# Fitting a minibinder to a phage tail assembly chaperone

The surface this binder covers is a patch of helices and loops, mixing hydrophobic and polar side chains, on a Clostridium phage tail assembly chaperone, possibly one domain of it. Every structure and change in binding described here is computed, not measured.

Target: MTNALDLLLGNEELLQKPSKEFIVRRLSRGDVEFKLTLEAVTMNQFKHIQQMCTDKRGTVDAIGVQVMLLTYGVREFNNKLAENKDKLQDTFTKLGVANSEGLVQKVLLPGEISTIASEITDLSGFGG

Starting binder, 93 residues: SDDLDDDGGRLRVIVRIEKDGREYEFEFTSNRNRLPALLREIIREVSKILSPPETKLFRVVLAFILFFAKSSRLRRIPLGAGVDVYIKVRVER

Predicted starting complex, target first:
Amino acid sequence: MTNALDLLLGNEELLQKPSKEFIVRRLSRGDVEFKLTLEAVTMNQFKHIQQMCTDKRGTVDAIGVQVMLLTYGVREFNNKLAENKDKLQDTFTKLGVANSEGLVQKVLLPGEISTIASEITDLSGFGG
Amino acid sequence: SDDLDDDGGRLRVIVRIEKDGREYEFEFTSNRNRLPALLREIIREVSKILSPPETKLFRVVLAFILFFAKSSRLRRIPLGAGVDVYIKVRVER
């Protein structure tokens, strides 16, 4: 007898987060694409963003929300991934930024940040 | 239109836009399990007033507010010089 959990366990690829590639054309050079791997973010990550970007009076730092969404949802900028630690630290040093939030804002234009954040939101199941 | 007393839970969302000295107000009601459709409906309406960049910025924040919303006080989302959006979510029985 098959139920939803049996279906899930028999098809473990269903557990992988939705992802997609995104190319930042402005930063691409010739045939070398500036390619980012966008991934869905977790409910706990969204909760953390809410906690960090909403003040006690209920004012939401909308740009902060977008930037933090990229730090979780763009694989190449995510400093919680062990495989990224050395590369990101070297990048922070060379570009004079302190963290992934600074990196995102130094590298990407506001319109690019907004577009990528929207894509991550859609991947996370909030889109239509 | 008709009274649906047994619905078990609904969201009422009030969105007020203050842009360039003008005010606009919208009210939306949806079932708690139809949040993606509610998001699209709200964006469809606010995009008539907000510029495309403002709408993109608001959409990300709106998804955040709707999916983690419980009955809450008014939240203010500044989107640029002279552009503020206020949103209030109520969970109703």
């Amino acid at each position: 007898m098959t139920n939803a959990l049996d279906l899930l366990l028999g098809n473990e690829e269903l557990l992988q987060k939705p992802s997609k590639e995104f190319i930042v054309r402005r930063l691409s050079r010739g045939d070398v694409e500036f390619k980012l791997t966008l991934e869905a973010v977790t409910m706990n990550q969204f909760k953390h963003i809410q906690q960090m970007c909403t003040d006690k009076r209920g004012t939401v730092d909308a740009i902060g929300v977008q930037v933090m969404l990229l730090t979780y949802g763009v694989r190449e900028f995510n400093n919680k991934l062990a495989e990224n630690k050395d590369k990101l630290q070297d990048t922070f040093t060379k570009l004079g930024v302190a963290n992934s939030e600074g990196l995102v804002q130094k590298v990407l234009l506001p319109g690019e940040i907004s577009t990528i954040a929207s894509e991550i939101t859609d991947l996370s199941g909030f889109g239509g | 239109s008709d009274d649906l007393d047994d619905d078990g839970g609904r969201l009422r969302v009030i969105v007020r836009i203050e842009k360039d000295g003008r005010e606009y107000e919208f009210e939306f009601t949806s079932n708690r399990n139809r949040l993606p459709a509610l998001l699209r409906e709200i964006i469809r309406e606010v995009s008539k007033i907000l510029s495309p960049p403002e709408t993109k910025l608001f959409r990300v924040v709106l998804a955040f507010i709707l999916f983690f919303a419980k009955s809450s006080r008014l939240r203010r989302i500044p989107l640029g010089a002279g552009v503020d959006v206020y949103i209030k979510v109520r969970v109703e029985r």

The binder's second helix supplies most contacts, while its third strand pairs with the target loop around G58 and V60. Each mutant is made from, and compared with, the best design so far, called the incumbent.

## 1. P36L

Does P36L confer improved recognition of the target?

Prediction: No; recognition is essentially unaffected. In the binder's first helix, proline only grazes target G125, F126 and G127. Leucine settles against F126, a sensible hydrophobic pairing, but other binder residues already cover that ring, perhaps leaving little to gain.

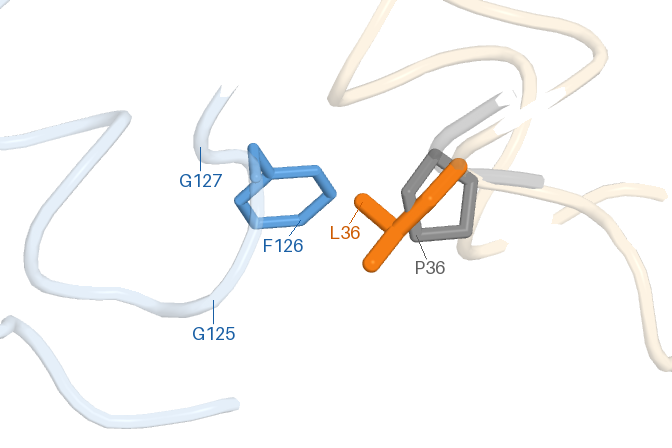
P36L beside target G125, F126 and G127, with the old side chain gray, the new one orange and the target blue. These views use one predicted model apiece and draw its polar contacts as dashes; the discussion ignores those that don't recur across predictions.

## 2. V61I + F67E

Is V61I + F67E a neutral change as far as binding goes?

Prediction: No, it's detrimental. Both positions lie in the second helix. Isoleucine keeps valine's contacts with target V60 and A62 and adds V65. Glutamate replaces a ring resting on target F126 and also meets M43. A charge between these hydrophobic residues is the likelier culprit, though neither substitution is isolated.

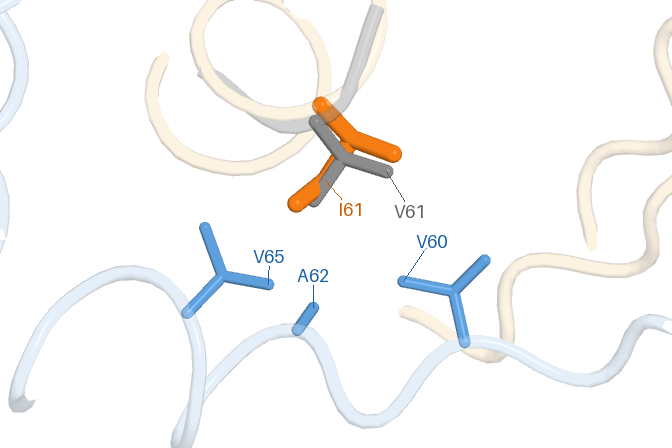
V61I with target V60, A62 and V65.

## 3. R59T + P78Y

Is the R59T + P78Y mutant a stronger binder?

Prediction: No, it's far weaker. Binder R59, in the second helix, forms a salt bridge with target D122, and P78, in the third strand, rests on target T59. Threonine removes the charge and tyrosine adds bulk, but the mutant's placement is too uncertain to reveal which matters.

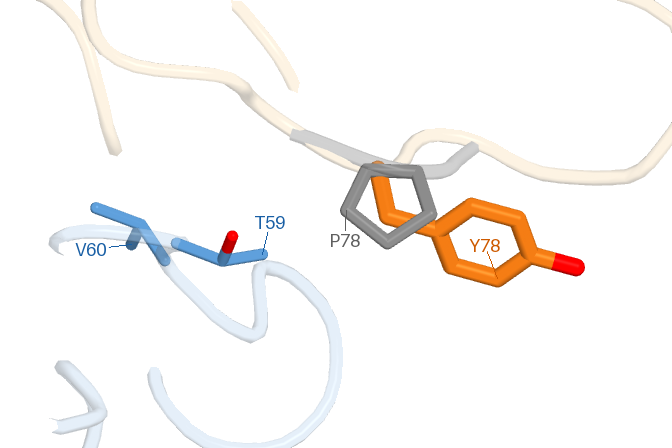
P78Y with target T59 and V60.

## 4. V61I + F68Y

Does V61I + F68Y improve complementarity at the interface?

Prediction: No, binding is about unchanged. Isoleucine again reaches target V65. At position 68, in the second helix, tyrosine trades phenylalanine's contacts with target M43 and F46 for K47, a more polar neighbor. V61I appears tolerated, strengthening the suspicion against F67E.

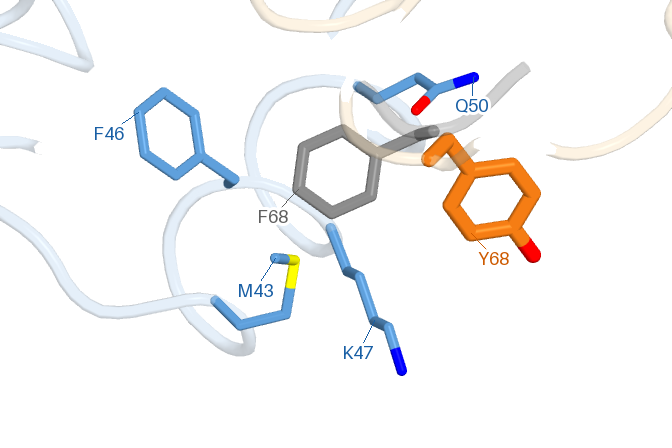
F68Y with target M43, F46, K47 and Q50.

## 5. A63L + L74A

Does A63L + L74A show enhanced affinity over the incumbent?

Prediction: No, affinity is comparable. Leucine at 63, in the second helix, contacts target F126 as alanine does. Position 74, in the third strand, only skims the target loop either way. Binder V60 exchanges target A117 for V65, and the R59 salt bridge disappears without evident net cost.

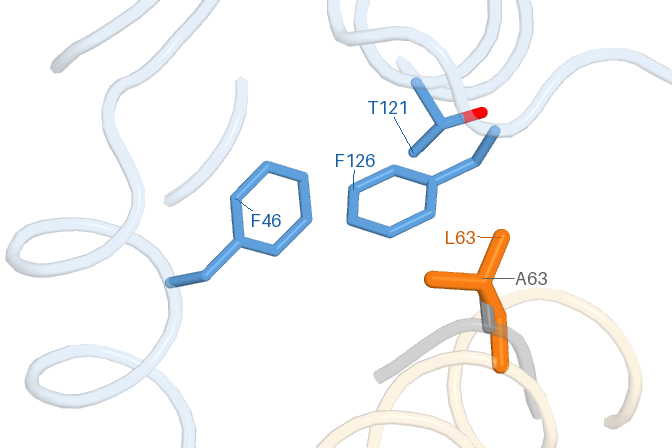
A63L with target F46, T121 and F126.

## 6. K56R

Does K56R help the binder recognize the target?

Prediction: No; recognition is much the same. This second-helix lysine lies against target S114 and hydrogen-bonds to T115. Arginine keeps the charge but loses that bond and only brushes S114, suggesting that these contacts contribute little.

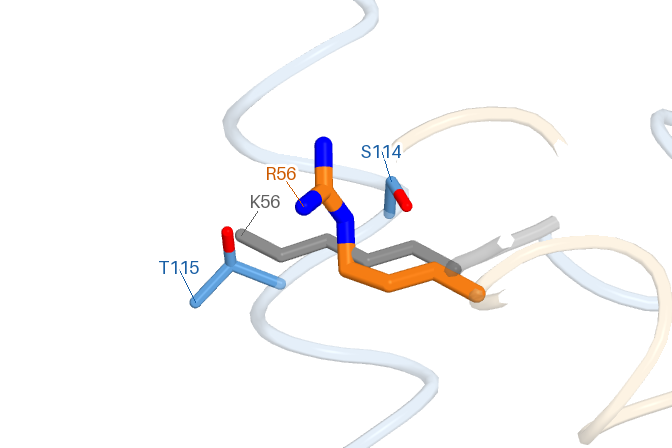
K56R with target S114 and T115.

## 7. R59K + A63W

Is R59K + A63W neutral for binding?

Prediction: No, it's detrimental. Lysine, though still positive, loses the salt bridge to target D122 and merely grazes G128. Tryptophan stays on target F126 and hydrogen-bonds to its backbone, while binder V60 leaves target A117. Mutant 5 tolerates both losses, so tryptophan's bulk may contribute.

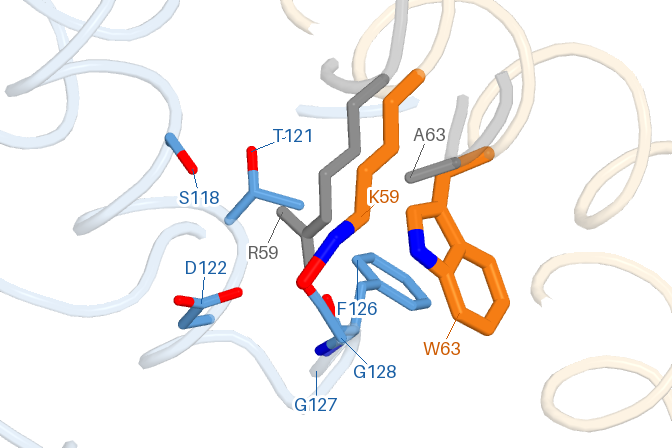
R59K + A63W with target residues including D122, F126 and G128.

## 8. L79A

Is the L79A mutant a stronger binder?

Prediction: No, it's weaker. This third-strand leucine has only a glancing contact with target A62, and alanine has no lasting one. So small a loss hardly explains the result; leucine may instead support the binder's own fold.

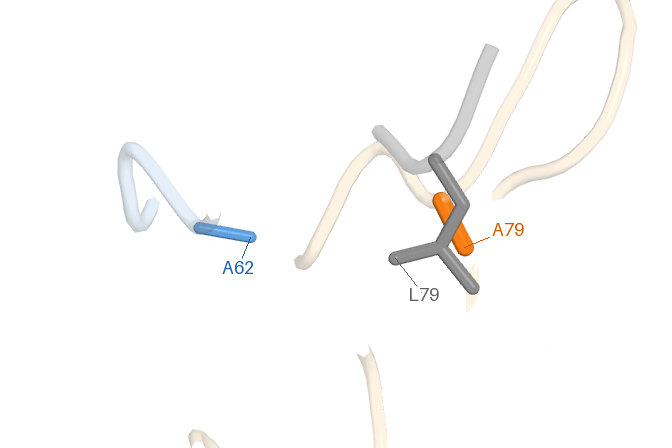
L79A with target A62.

## 9. R59L + V60A

Does R59L + V60A improve complementarity with the target?

Prediction: No, binding worsens greatly. Leucine cannot pair with target D122 and only brushes S118. In the same helix, binder V60 fits against target Q66 and A117, whereas alanine scarcely reaches V65, Q66 and L69. Binder F64 also loses target I49. New hydrogen bonds from binder R40 and R73 to the target backbone apparently cannot offset losing both charge and packing.

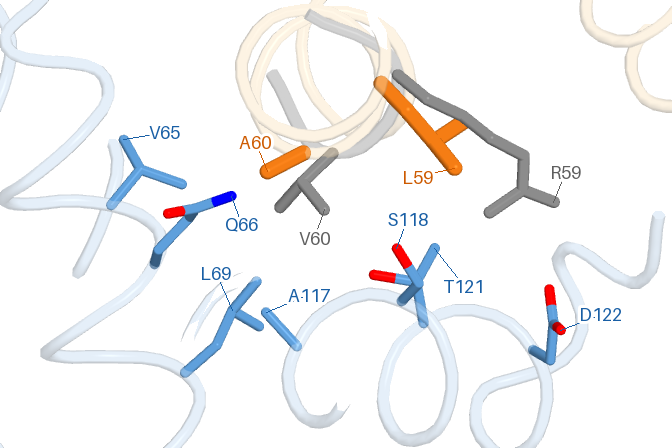
R59L + V60A with target residues including Q66, A117 and D122.

## 10. F64I

Does F64I show enhanced affinity over the incumbent?

Prediction: Yes, affinity is enhanced. Isoleucine meets the same target residues as phenylalanine: F46, I49 and Q50. Meanwhile, binder V61 gains target V65, and binder R73 hydrogen-bonds to the backbone of target D55 and K56. The smaller hydrophobic side chain may let the second helix seat more closely. This mutant becomes the incumbent.

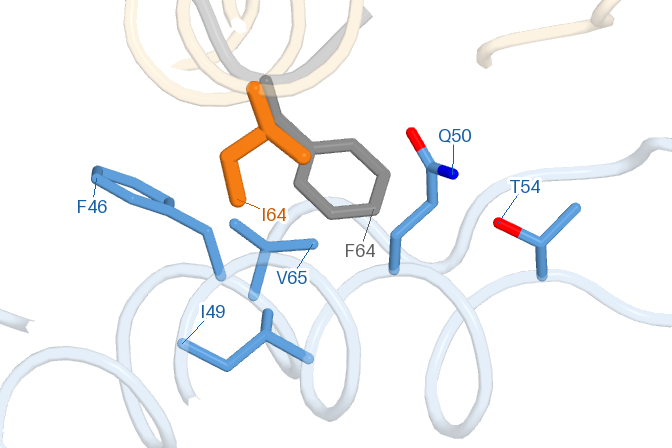
F64I with target F46, I49, Q50, T54 and V65.

## 11. P36L + R75F

Does P36L + R75F confer improved recognition?

Prediction: No; recognition is about the same. Leucine again reaches target F126. In the third strand, phenylalanine keeps arginine's contact with target V60 and exchanges G58 for T54. Binder R59 gains a hydrogen bond to target S118, but binder L57 loses target I63, and binder F67 loses M43 and F46. Gains and losses may cancel.

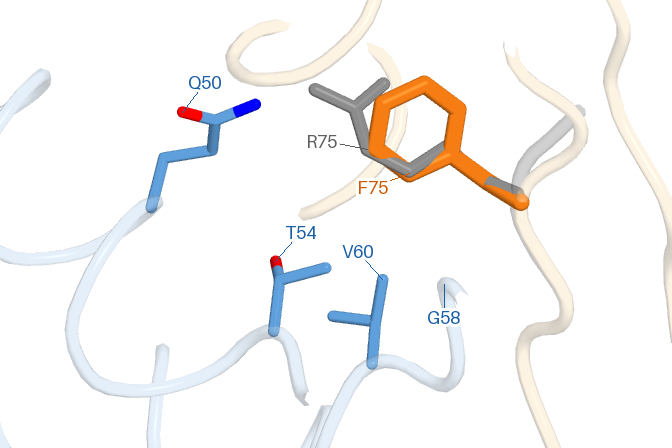
R75F with target Q50, T54, G58 and V60.

## 12. K56R

With F64I in place, is K56R a neutral change?

Prediction: Yes, roughly neutral. Arginine gives up lysine's hydrogen bond to target T115 and leans on S114. In both backgrounds, either long, positive side chain seems to suit this polar spot.

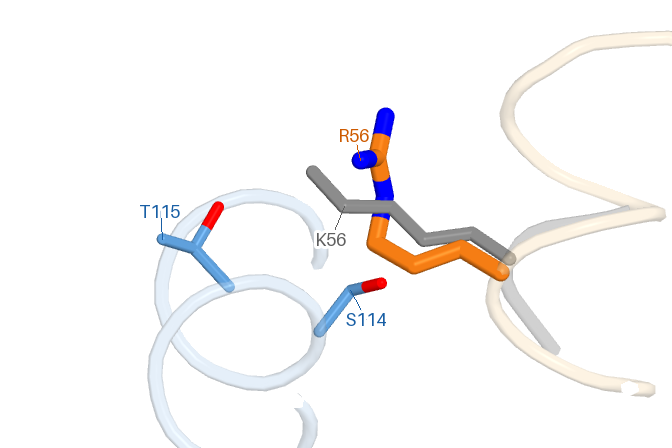
K56R in the F64I background, with target S114 and T115.

## 13. F67W + R76I

Is the F67W + R76I mutant a stronger binder?

Prediction: No, it binds about as well. Tryptophan retains target M43 and F126 but loses F46. Isoleucine at 76 adds contact with target T59 and preserves the strand's hydrogen bonds to G58 and V60, which use backbone atoms and so need no arginine. Binder R73 loses its bonds to the target backbone.

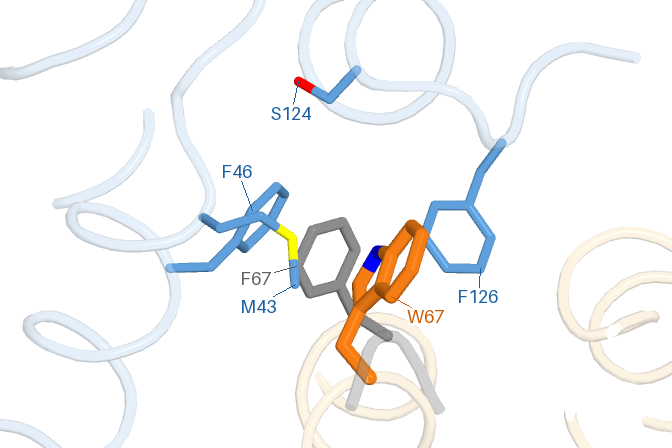
F67W with target M43, F46, S124 and F126.

## 14. L74H

Does L74H improve the fit at the interface?

Prediction: No, binding is essentially unchanged. Histidine, like leucine, only skims target G58, so its polarity probably matters little. Binder R75 gains target T54, while R73 again loses its bonds to the target backbone, suggesting they are dispensable.

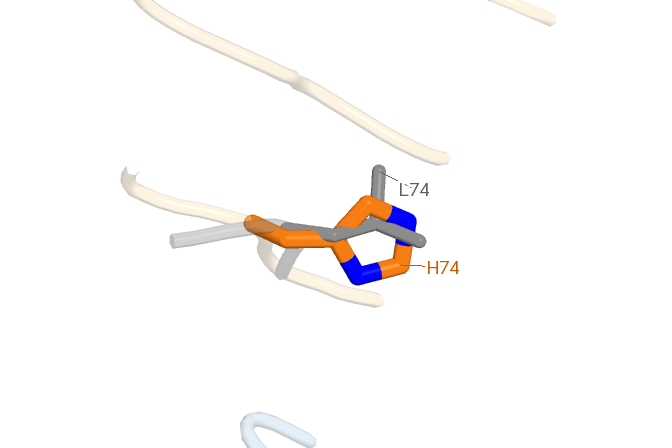
L74H, with no target residue near enough to draw.

## 15. L35M + P78R

Does L35M + P78R show enhanced affinity over the incumbent?

Prediction: No, affinity is greatly diminished. Methionine, in the first helix, loses leucine's faint contact with target F126. Arginine exchanges proline's packing on target T59 for a backbone hydrogen bond with V60. Binder R76 picks up T59, but binder L39, I64 and F67 lose target F126, I49 and F46, respectively. Proline may hold the strand in a useful shape, although neither of its replacements is tested alone.

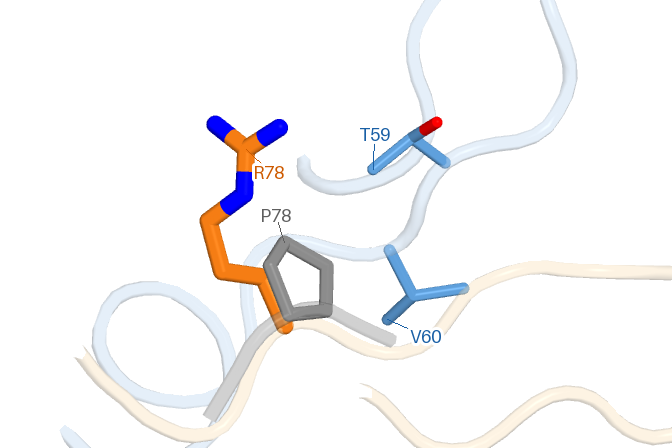
P78R with target T59 and V60.

## 16. L74T + L79A

Does L74T + L79A confer improved recognition of the target?

Prediction: No, recognition worsens. Threonine still just brushes target G58, and alanine again loses A62. Binder R59 and R76 gain hydrogen bonds to target S118 and T59, while binder R73 loses its bond to D55. L79A is the probable cause, since it is unfavorable alone and position 74 tolerates other changes.

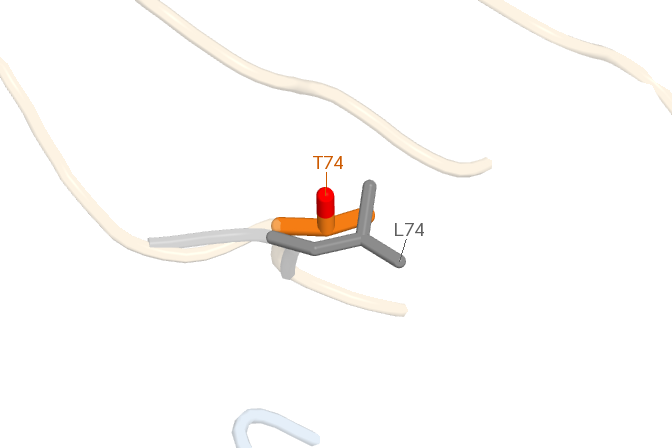
L74T, with no target residue within drawing range.

## 17. F68L + R75F

Is F68L + R75F a neutral change as far as binding goes?

Prediction: No, it's beneficial. Leucine keeps the incumbent's contacts with target F46, K47 and Q50. Phenylalanine at 75 leaves target G58 and spreads across Q50, T54 and V60. This outweighs some apparent costs: binder I64 loses target I49 and Q50, binder R73 loses target D55, and binder K70 approaches the like-charged target K47.

R75F brings no gain alongside P36L, so the smaller leucine may make room for the new ring, or may help by itself. Both substitutions are kept.

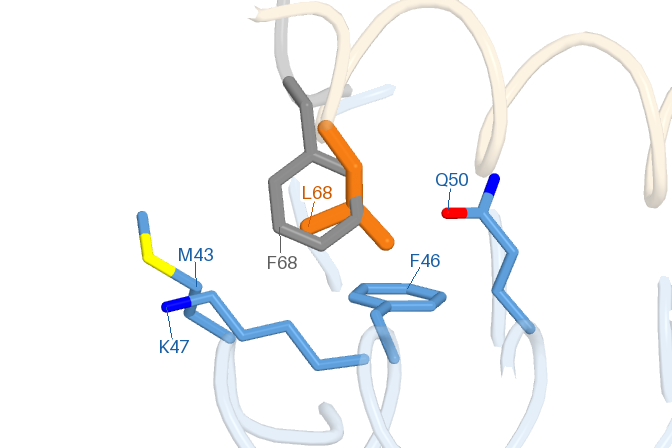
F68L with target M43, F46, K47 and Q50.

## What this target wants

The best design carries F64I + F68L + R75F. It has a confidently modelled interface and is predicted to bind far better than the starting design.

Final binder: SDDLDDDGGRLRVIVRIEKDGREYEFEFTSNRNRLPALLREIIREVSKILSPPETKLFRVVLAIILFLAKSSRLFRIPLGAGVDVYIKVRVER

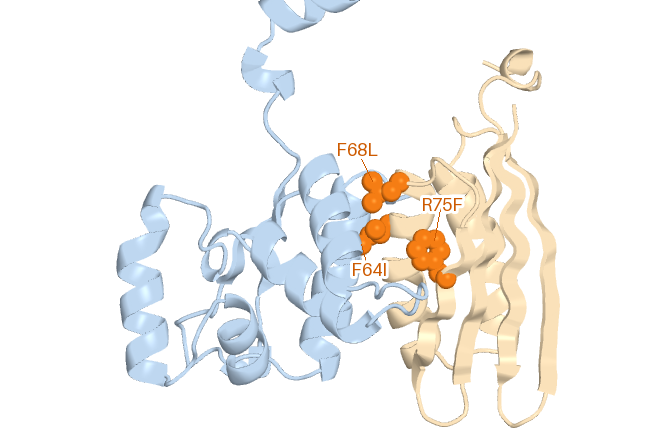
The final complex, with the target pale blue, the binder pale orange and the side chains that differ from the start as orange spheres.

The predictions favor a hydrophobic face on the binder's second helix, with fit counting for more than bulk. Isoleucine at 64 and leucine at 68 suit the surface around target F46, while an aromatic residue at 67 spans M43 and F126. Binder L39 and A63 help cover target F126, and binder L57, V60 and V61 fill the stretch around target A62, V65 and A117.

Along the third strand, they favor backbone pairing from position 76 to target G58 and V60, phenylalanine at 75 together with L68, and retention of P78 and L79. Arginine opposite target D122 is the safest choice at binder position 59, though its replacements are only tested in combination. Binder positions 36, 56 and 74 tolerate substitution without predicted gain.

The clearest change to avoid is L79A. Paired substitutions also argue, less directly, against a negative charge at 67, alanine at 60, tryptophan at 63 and large side chains at 78.